# Side-chain changes in a minibinder for a DUF3251 protein

The target was a DUF3251 domain-containing protein from Spirochaetaceae.

Target sequence: MPVRRRLTALTLLLLLGLAGPLFSQEEAVEGLTDSIDAFLEGALRININARIVDPGLNETVWTMDLTRVTIGGRSVRVRLDGANIVVVADFTPYWENEEDLLLVAQGQTWITDDRERGKTTYRTSFTTLPIRLGEPIIFLPLGSDSDLDTGHIGQLNIELEIYVERYQS

Starting binder: RTRVRASARGGGEYANWRASISSPNSLRSLRGASPPLQRAYHLFEAVFREVVASSGSDDLSDEELDELRDLTLVALLEAAREIRAAR

This is the structural model for those sequences.
Amino acid sequence: MPVRRRLTALTLLLLLGLAGPLFSQEEAVEGLTDSIDAFLEGALRININARIVDPGLNETVWTMDLTRVTIGGRSVRVRLDGANIVVVADFTPYWENEEDLLLVAQGQTWITDDRERGKTTYRTSFTTLPIRLGEPIIFLPLGSDSDLDTGHIGQLNIELEIYVERYQS
Amino acid sequence: RTRVRASARGGGEYANWRASISSPNSLRSLRGASPPLQRAYHLFEAVFREVVASSGSDDLSDEELDELRDLTLVALLEAAREIRAAR
Repeated sequence: MPVRRRLTALTLLLLLGLAGPLFSQEEAVEGLTDSIDAFLEGALRININARIVDPGLNETVWTMDLTRVTIGGRSVRVRLDGANIVVVADFTPYWENEEDLLLVAQGQTWITDDRERGKTTYRTSFTTLPIRLGEPIIFLPLGSDSDLDTGHIGQLNIELEIYVERYQS
Repeated sequence: RTRVRASARGGGEYANWRASISSPNSLRSLRGASPPLQRAYHLFEAVFREVVASSGSDDLSDEELDELRDLTLVALLEAAREIRAAR
């Protein structure tokens, strides 16, 4: 039996068992119904296309698609590991209304310089973006090209393209 | 079971890039969530705790726990859809 179907059956049994002790039977049914509807209406899918772009050619040289189901207020974390760099980006969607979200993006980047052994540069970034469902945005954990004046690299442009949609299935 | 599609582009220097996606355990907050949604989230956490307890292992790695949490969230959404459809 697939793990997913087994988890669905367990989840149904737990929902029925946990609801009873918290409410009278009539109130428990009403509370559960409201919670089920809110859960389904608030469920989100975050889609992220991570890209490494060669700045000289403006051409994507590495890409990966990542997806995760979440709800409002619950962060999703993307981690990218390269030879000399680690990027961690957290994305937290908050509902503003039926179609509008506030997306909080927080980035942390560790860069090791090959020429200076033991040197690690740490950078942070923080962006709050009003977005609409289905609207792609791009997060740049290293900042714009003008912010990449480190002098030692044919620089890597890292792009995280995000769009958020309702999880409807 | 992270949904990942890697490009074959960029051999050599770029071939070693890796990416993963997870859901950090602690949450920014439930701030702004309606009371029914907050209750649903607490129920999800309770269900997840029971799923972990039912696994029969106390030695799950953080990666294994994250995957199980994701599966639990999806299963809960699927169960919720079935309950709504039965109404």

All structures and outcomes were computed rather than measured, with each effect taken from a comparison of predicted interfaces.

## Around the target's Arg68 and Arg74

Design 1 applied Y41F/D66N/R87I to the starting binder, the initial reference. Binder Tyr41 lay against target Ile71 and Arg74, while Asp66 and Arg87 formed salt bridges with target Arg68 and Asp37. The design ranked lower. Phe41 preserved the packing, but both bridges disappeared. Their loss was a plausible cause, although binder Arg84 took over the pairing with Asp37.

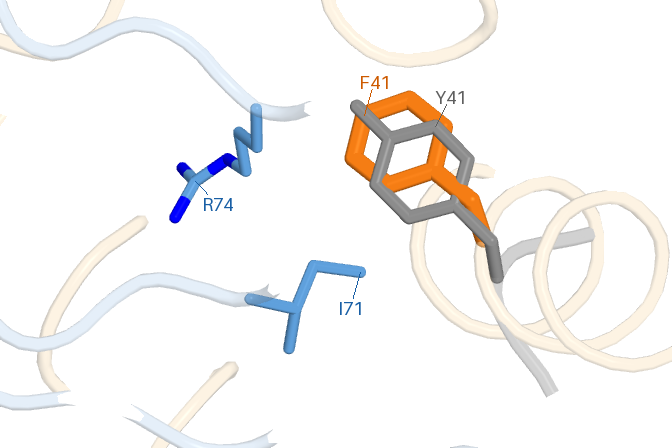
Y41F beside target Ile71 and Arg74, with the old side chain in gray, the new one in orange and target residues in blue. These views use one predicted model apiece and draw its polar contacts as dashes; the text counts only contacts that most of the models share.

Design 2 carried S29G, at a binder loop serine that only grazed target Gly73 and Tyr94. It came out ahead in the prediction and became the reference. Glycine itself made little contact, but binder Trp17 reached target Ile158 and Ile21 gained a backbone hydrogen bond to target Arg68, while some helix packing was lost. A more flexible loop may have let neighboring segments settle.

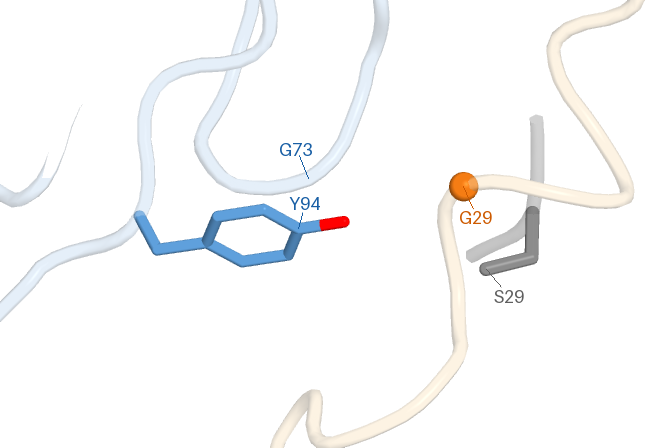
S29G near target Gly73 and Tyr94.

In design 3, V74F replaced a valine of the binder's second helix that rested on target Val69. The result scored below the reference. The ring still touched Val69, but binder Ile21 lost its new hydrogen bond and Tyr41 left target Arg74, suggesting that the added bulk disturbed the surrounding fit.

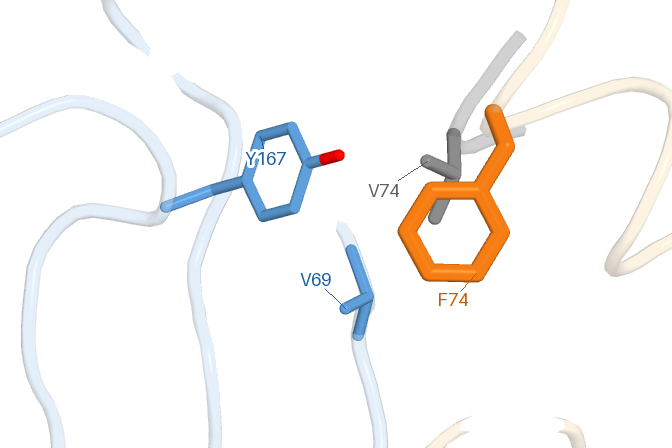
V74F with target Val69 and Tyr167.

Design 4 combined R69E/R81M. Binder Arg69 sat near the like charge of target Arg74, and Arg81 leaned on target Leu40. The ranking was essentially unchanged, and the reference stayed. Glu69 formed a salt bridge with Arg74, and Met81 added target Tyr167 and Gln168. However, the binder shifted and Ile21 lost its bond to target Arg68, perhaps offsetting these gains.

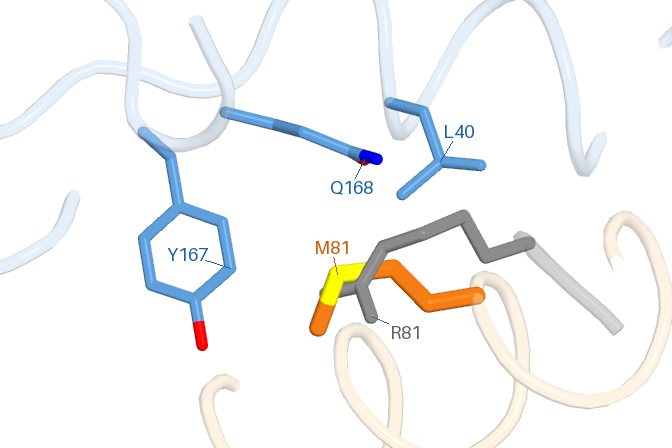
R81M among target Leu40, Tyr167 and Gln168.

Design 5 introduced S23N/D66W/L76F. Binder Ser23 hydrogen-bonded to target Arg68 and Arg74, Asp66 paired with Arg68, and Leu76 contacted target Phe39. The combination was computed to be unfavorable. Phe76 extended to target Thr11 and Leu15, but Asn23 merely rested against Arg68 and Trp66 found no stable partner. Removing polar partners from the arginines probably outweighed the extra packing.

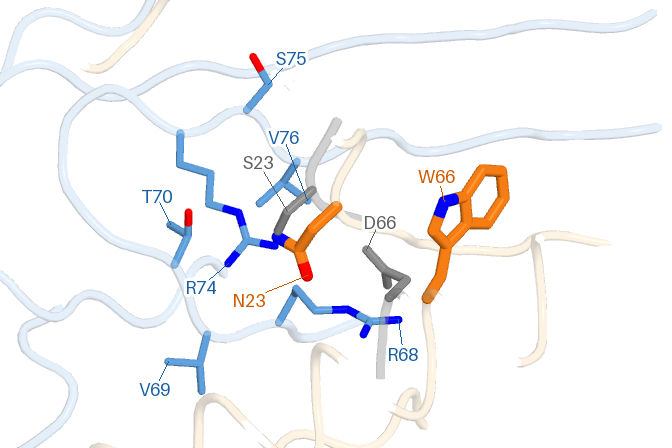
S23N and D66W near target Arg68, Val69, Thr70 and Arg74.

## The strand edge and the helical face

In design 6, N16Y/E67D altered binder Asn16, which brushed target Asp81, and Glu67, which had no consistent partner. It scored level with the reference and was not kept. Tyr16 settled on target Gly82 and Ala83, while binder Trp17 lost target Ile158 and Ala19 lost target Trp62. One patch of packing seemed to have been traded for another.

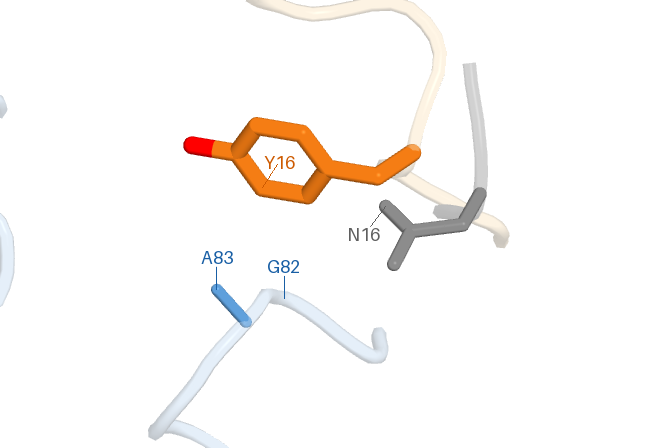
N16Y beside target Gly82 and Ala83.

Design 7 changed the second helix with L73T/L77V/R84Q. Binder Leu73 covered target Phe39 and Val69, Leu77 met Phe39, Ala43 and Tyr167, and Arg84 lay on Leu40. It was inferior by the score. Thr73 and Gln84 made hydrogen bonds to target Arg74 and Asp37, but Thr73 no longer reached Phe39, nor Val77 Ala43. The polar gains apparently could not replace the leucines' hydrophobic coverage.

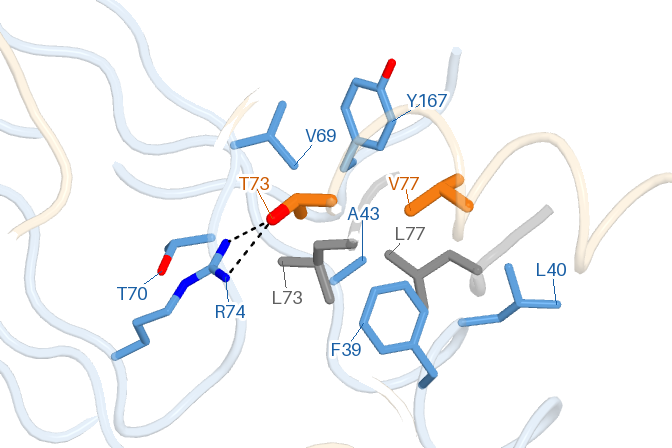
L77V and L73T facing target Phe39, Ala43, Val69, Arg74 and Tyr167.

Design 8 carried R69M alone, at the binder arginine close to target Arg74. It ranked alongside the reference, which was retained. Methionine made only glancing contact with Arg74, and the binder again shifted. Since neither this neutral residue nor the earlier glutamate brought an advantage, the apparent charge repulsion probably cost little.

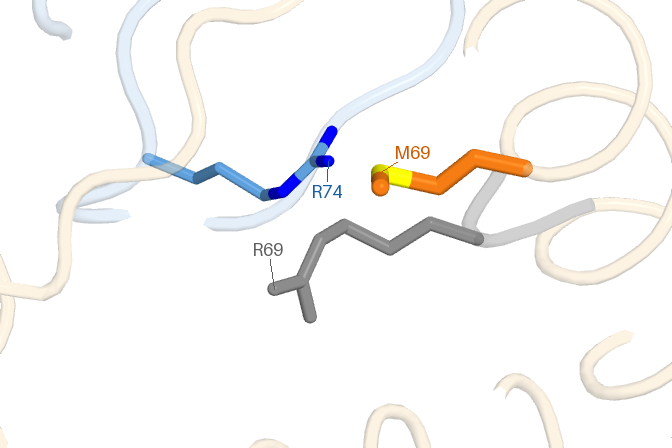
R69M next to target Arg74.

Design 9 tested R39H in the binder's first helix, where Arg39 hydrogen-bonded to target Ser35. The prediction barely moved, and the mutation was dropped. Histidine kept the bond, so it may simply have been an equivalent polar partner.

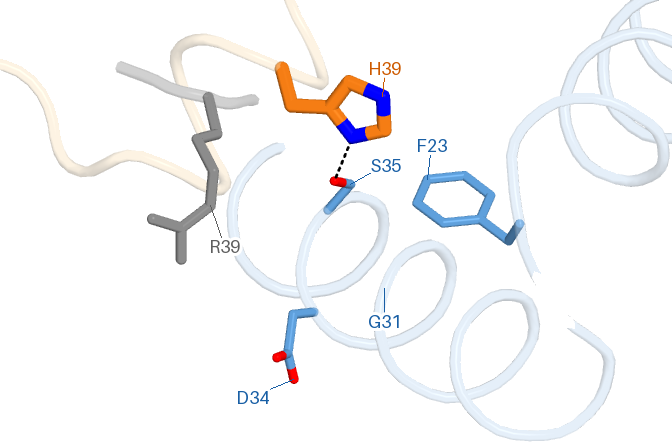
R39H with target Phe23, Gly31, Asp34 and Ser35.

Design 10 paired S54R/L76V. Binder Ser54 made no lasting contact, and Leu76 touched target Phe39. The design ranked higher and became the reference. Arg54 lay against target Leu10, presumably through its long aliphatic stem, and Val76 met both Thr11 and Phe39. Binder Val47 and Ala75 also engaged target Leu14 and Leu7. Closer seating on this hydrophobic helix was a likely explanation, though neither mutation was tested alone.

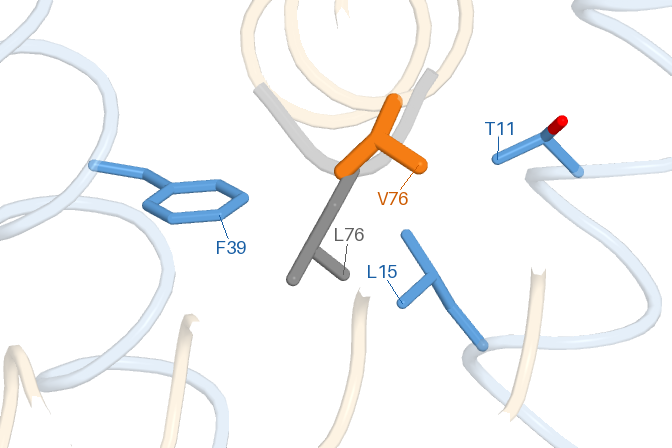
L76V among target Thr11, Leu15 and Phe39.

## The binder's loops, strands and adjoining helices

Design 11 comprised P24K/S26D/L73I. Binder Pro24 sat on target Ser75, Val76 and Arg77, Ser26 had no regular partner, and Leu73 bridged target Phe39 and Val69. It came out behind in the prediction. Lys24 gained a backbone bond to Ser75 and a salt bridge to target Asp90, but brought a positive charge near Arg77. Ile73 and binder Leu37 both lost Phe39. As in design 7, uncovering that ring may have contributed.

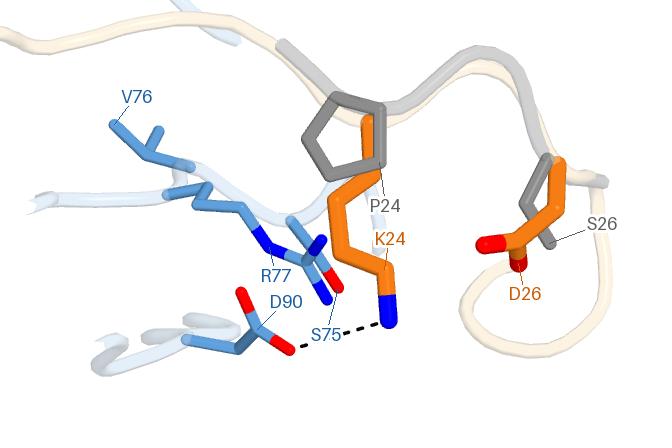
P24K and S26D near target Ser75, Val76, Arg77 and Asp90.

In design 12, Y14H/Y41R replaced binder Tyr14, which contacted target Val61 and Leu156, and Tyr41, which contacted target Ile71 and Arg74. It scored far below the reference. His14 retained only Leu156, and Arg41 held no steady contact, possibly repelled by Arg74. Binder Pro36 and Leu37 also lost their hold on target Ser35 and Phe39. Both tyrosine rings may have served as anchors, but their shares could not be separated.

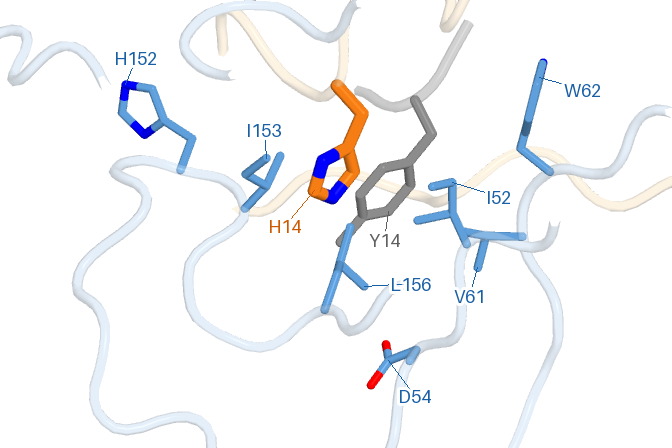
Y14H among target residues including Val61, Trp62 and Leu156.

Design 13 introduced G10I/R39T. Binder Gly10 had no persistent target contact, while Arg39 now rested on target Phe23. The design tied with the reference and was set aside. Ile10 found no partner, and Thr39 only skimmed target Ser35. Together with design 9, this suggested that position 39 was tolerant.

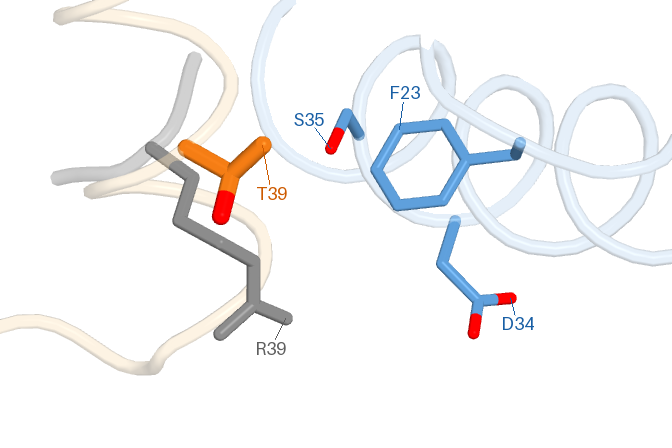
R39T near target Phe23, Asp34 and Ser35.

Design 14 combined R9K/G29S/V47A. Binder Arg9 grazed target Val61, Gly29 grazed Gly73 and Tyr94, and Val47 nestled against Thr11, Leu14 and Leu15. The changes were computed to be unfavorable. Lys9 and Ser29 remained marginal, Ala47 scarcely reached the target helix, and binder Val51 and Arg54 lost target Leu7 and Leu10. Alanine was probably too small, although undoing the beneficial S29G could also have mattered.

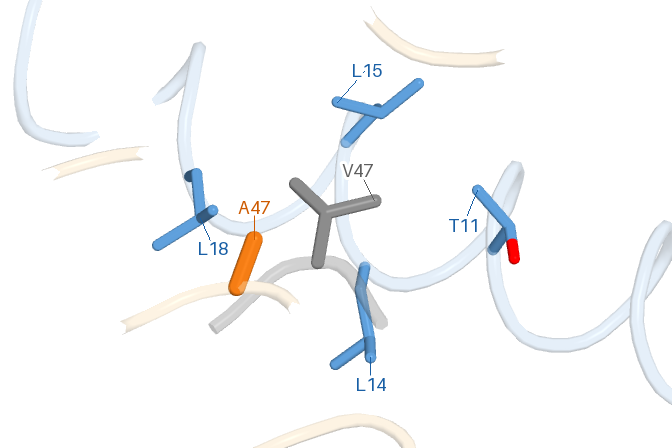
V47A facing target Thr11, Leu14, Leu15 and Leu18.

Design 15 carried R1M/R9L/I21V. Binder Arg1 had no stable contact, Arg9 brushed target Val61, and Ile21 fitted among target Leu66, Thr67, Arg68, Val76 and Val78. It ranked much lower. Met1 stayed unengaged and Leu9 reached target Leu156. Val21 made a backbone bond to Arg68 but lost Thr67, Val76 and Val78, and binder Pro24 also left Val76. An underfilled pocket was the likeliest cause, though I21V was not isolated.

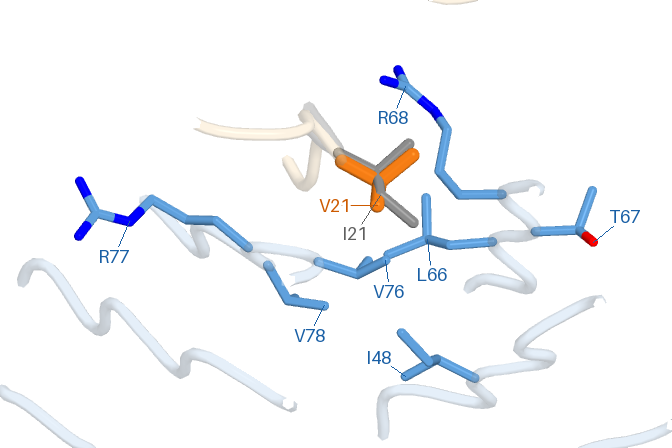
I21V among target Leu66, Thr67, Arg68, Val76 and Val78.

Design 16 brought together R1M/V4L/S26D. Binder Arg1 and Ser26 lacked regular partners, and Val4 lightly touched target Met64 and Asp65. It was superior by the score and became the reference. None of the new side chains held a steady target contact, so the contacts offered no direct explanation. Elsewhere, binder Glu78 traded target Arg4 and Thr8 for a hydrogen bond to Tyr167, and Arg84 bonded to target Gln168. R1M and S26D had each appeared in a lower-ranking design, which cautioned against judging a mutation by its companions.

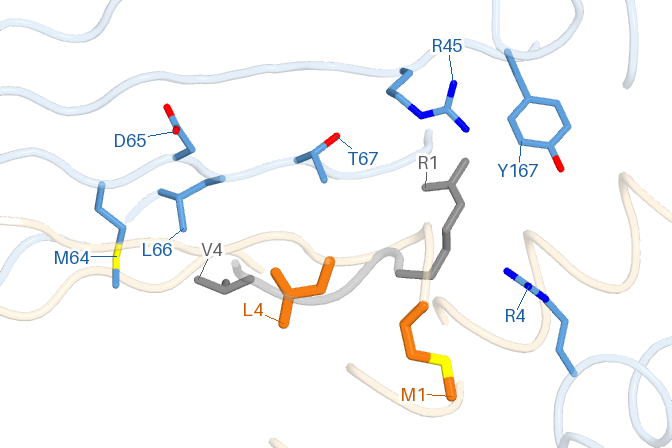
V4L and R1M near target residues including Met64, Asp65 and Leu66.

## The interface as a whole

Design 16 was the best overall, differing from the start by R1M/V4L/S26D/S29G/S54R/L76V. It ranked far above the starting binder, and its interface was predicted with confidence.

Final binder: MTRLRASARGGGEYANWRASISSPNDLRGLRGASPPLQRAYHLFEAVFREVVARSGSDDLSDEELDELRDLTLVAVLEAAREIRAAR

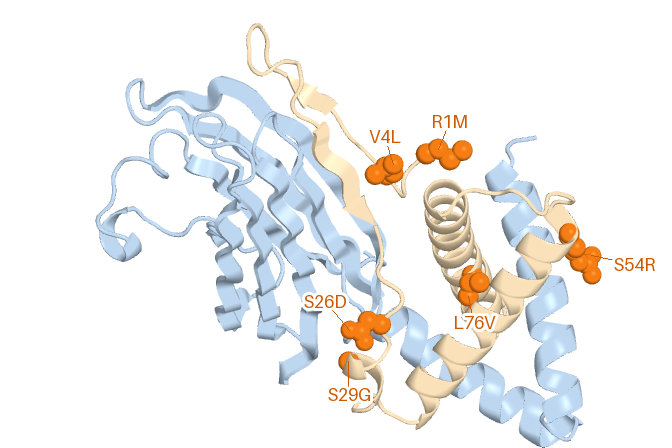
The final complex, with the target in pale blue, the binder in pale orange and side chains that differ from the start as orange spheres.

The predictions favored a binder that extended the target's sheet and covered its hydrophobic helices. Binder Arg18, Ser20 and Ser22 paired through their backbones with target Asp81, Arg79 and Arg77, and Trp17 lay among target Ile52, Trp62, Leu80 and Ile85, although none of these positions was varied. Judging largely from combined mutations, the preferred binder residues nearby were a full-length isoleucine at 21 and large aromatics at 14 and 41. Glycine at 29 was the only improvement shown in isolation.

On the helical face, the predictions favored binder leucines at 73 and 77 over target Phe39, compact valines at 47, 74 and 76, and a long side chain at 54 reaching target Leu10. Target Arg68 appeared best served by a small hydrogen-bonding residue at binder position 23 and an acid at 66, with Asp70 supplying further negative charge. Binder positions 39 and 69 tolerated the replacements tried.

The changes to avoid, by these predictions, were shortening the side chains at 21, 47, 73 or 77, placing a bulky ring at 74, putting positive charge at 24 or 41 near the target's arginines, and stripping Arg68 of its polar partners.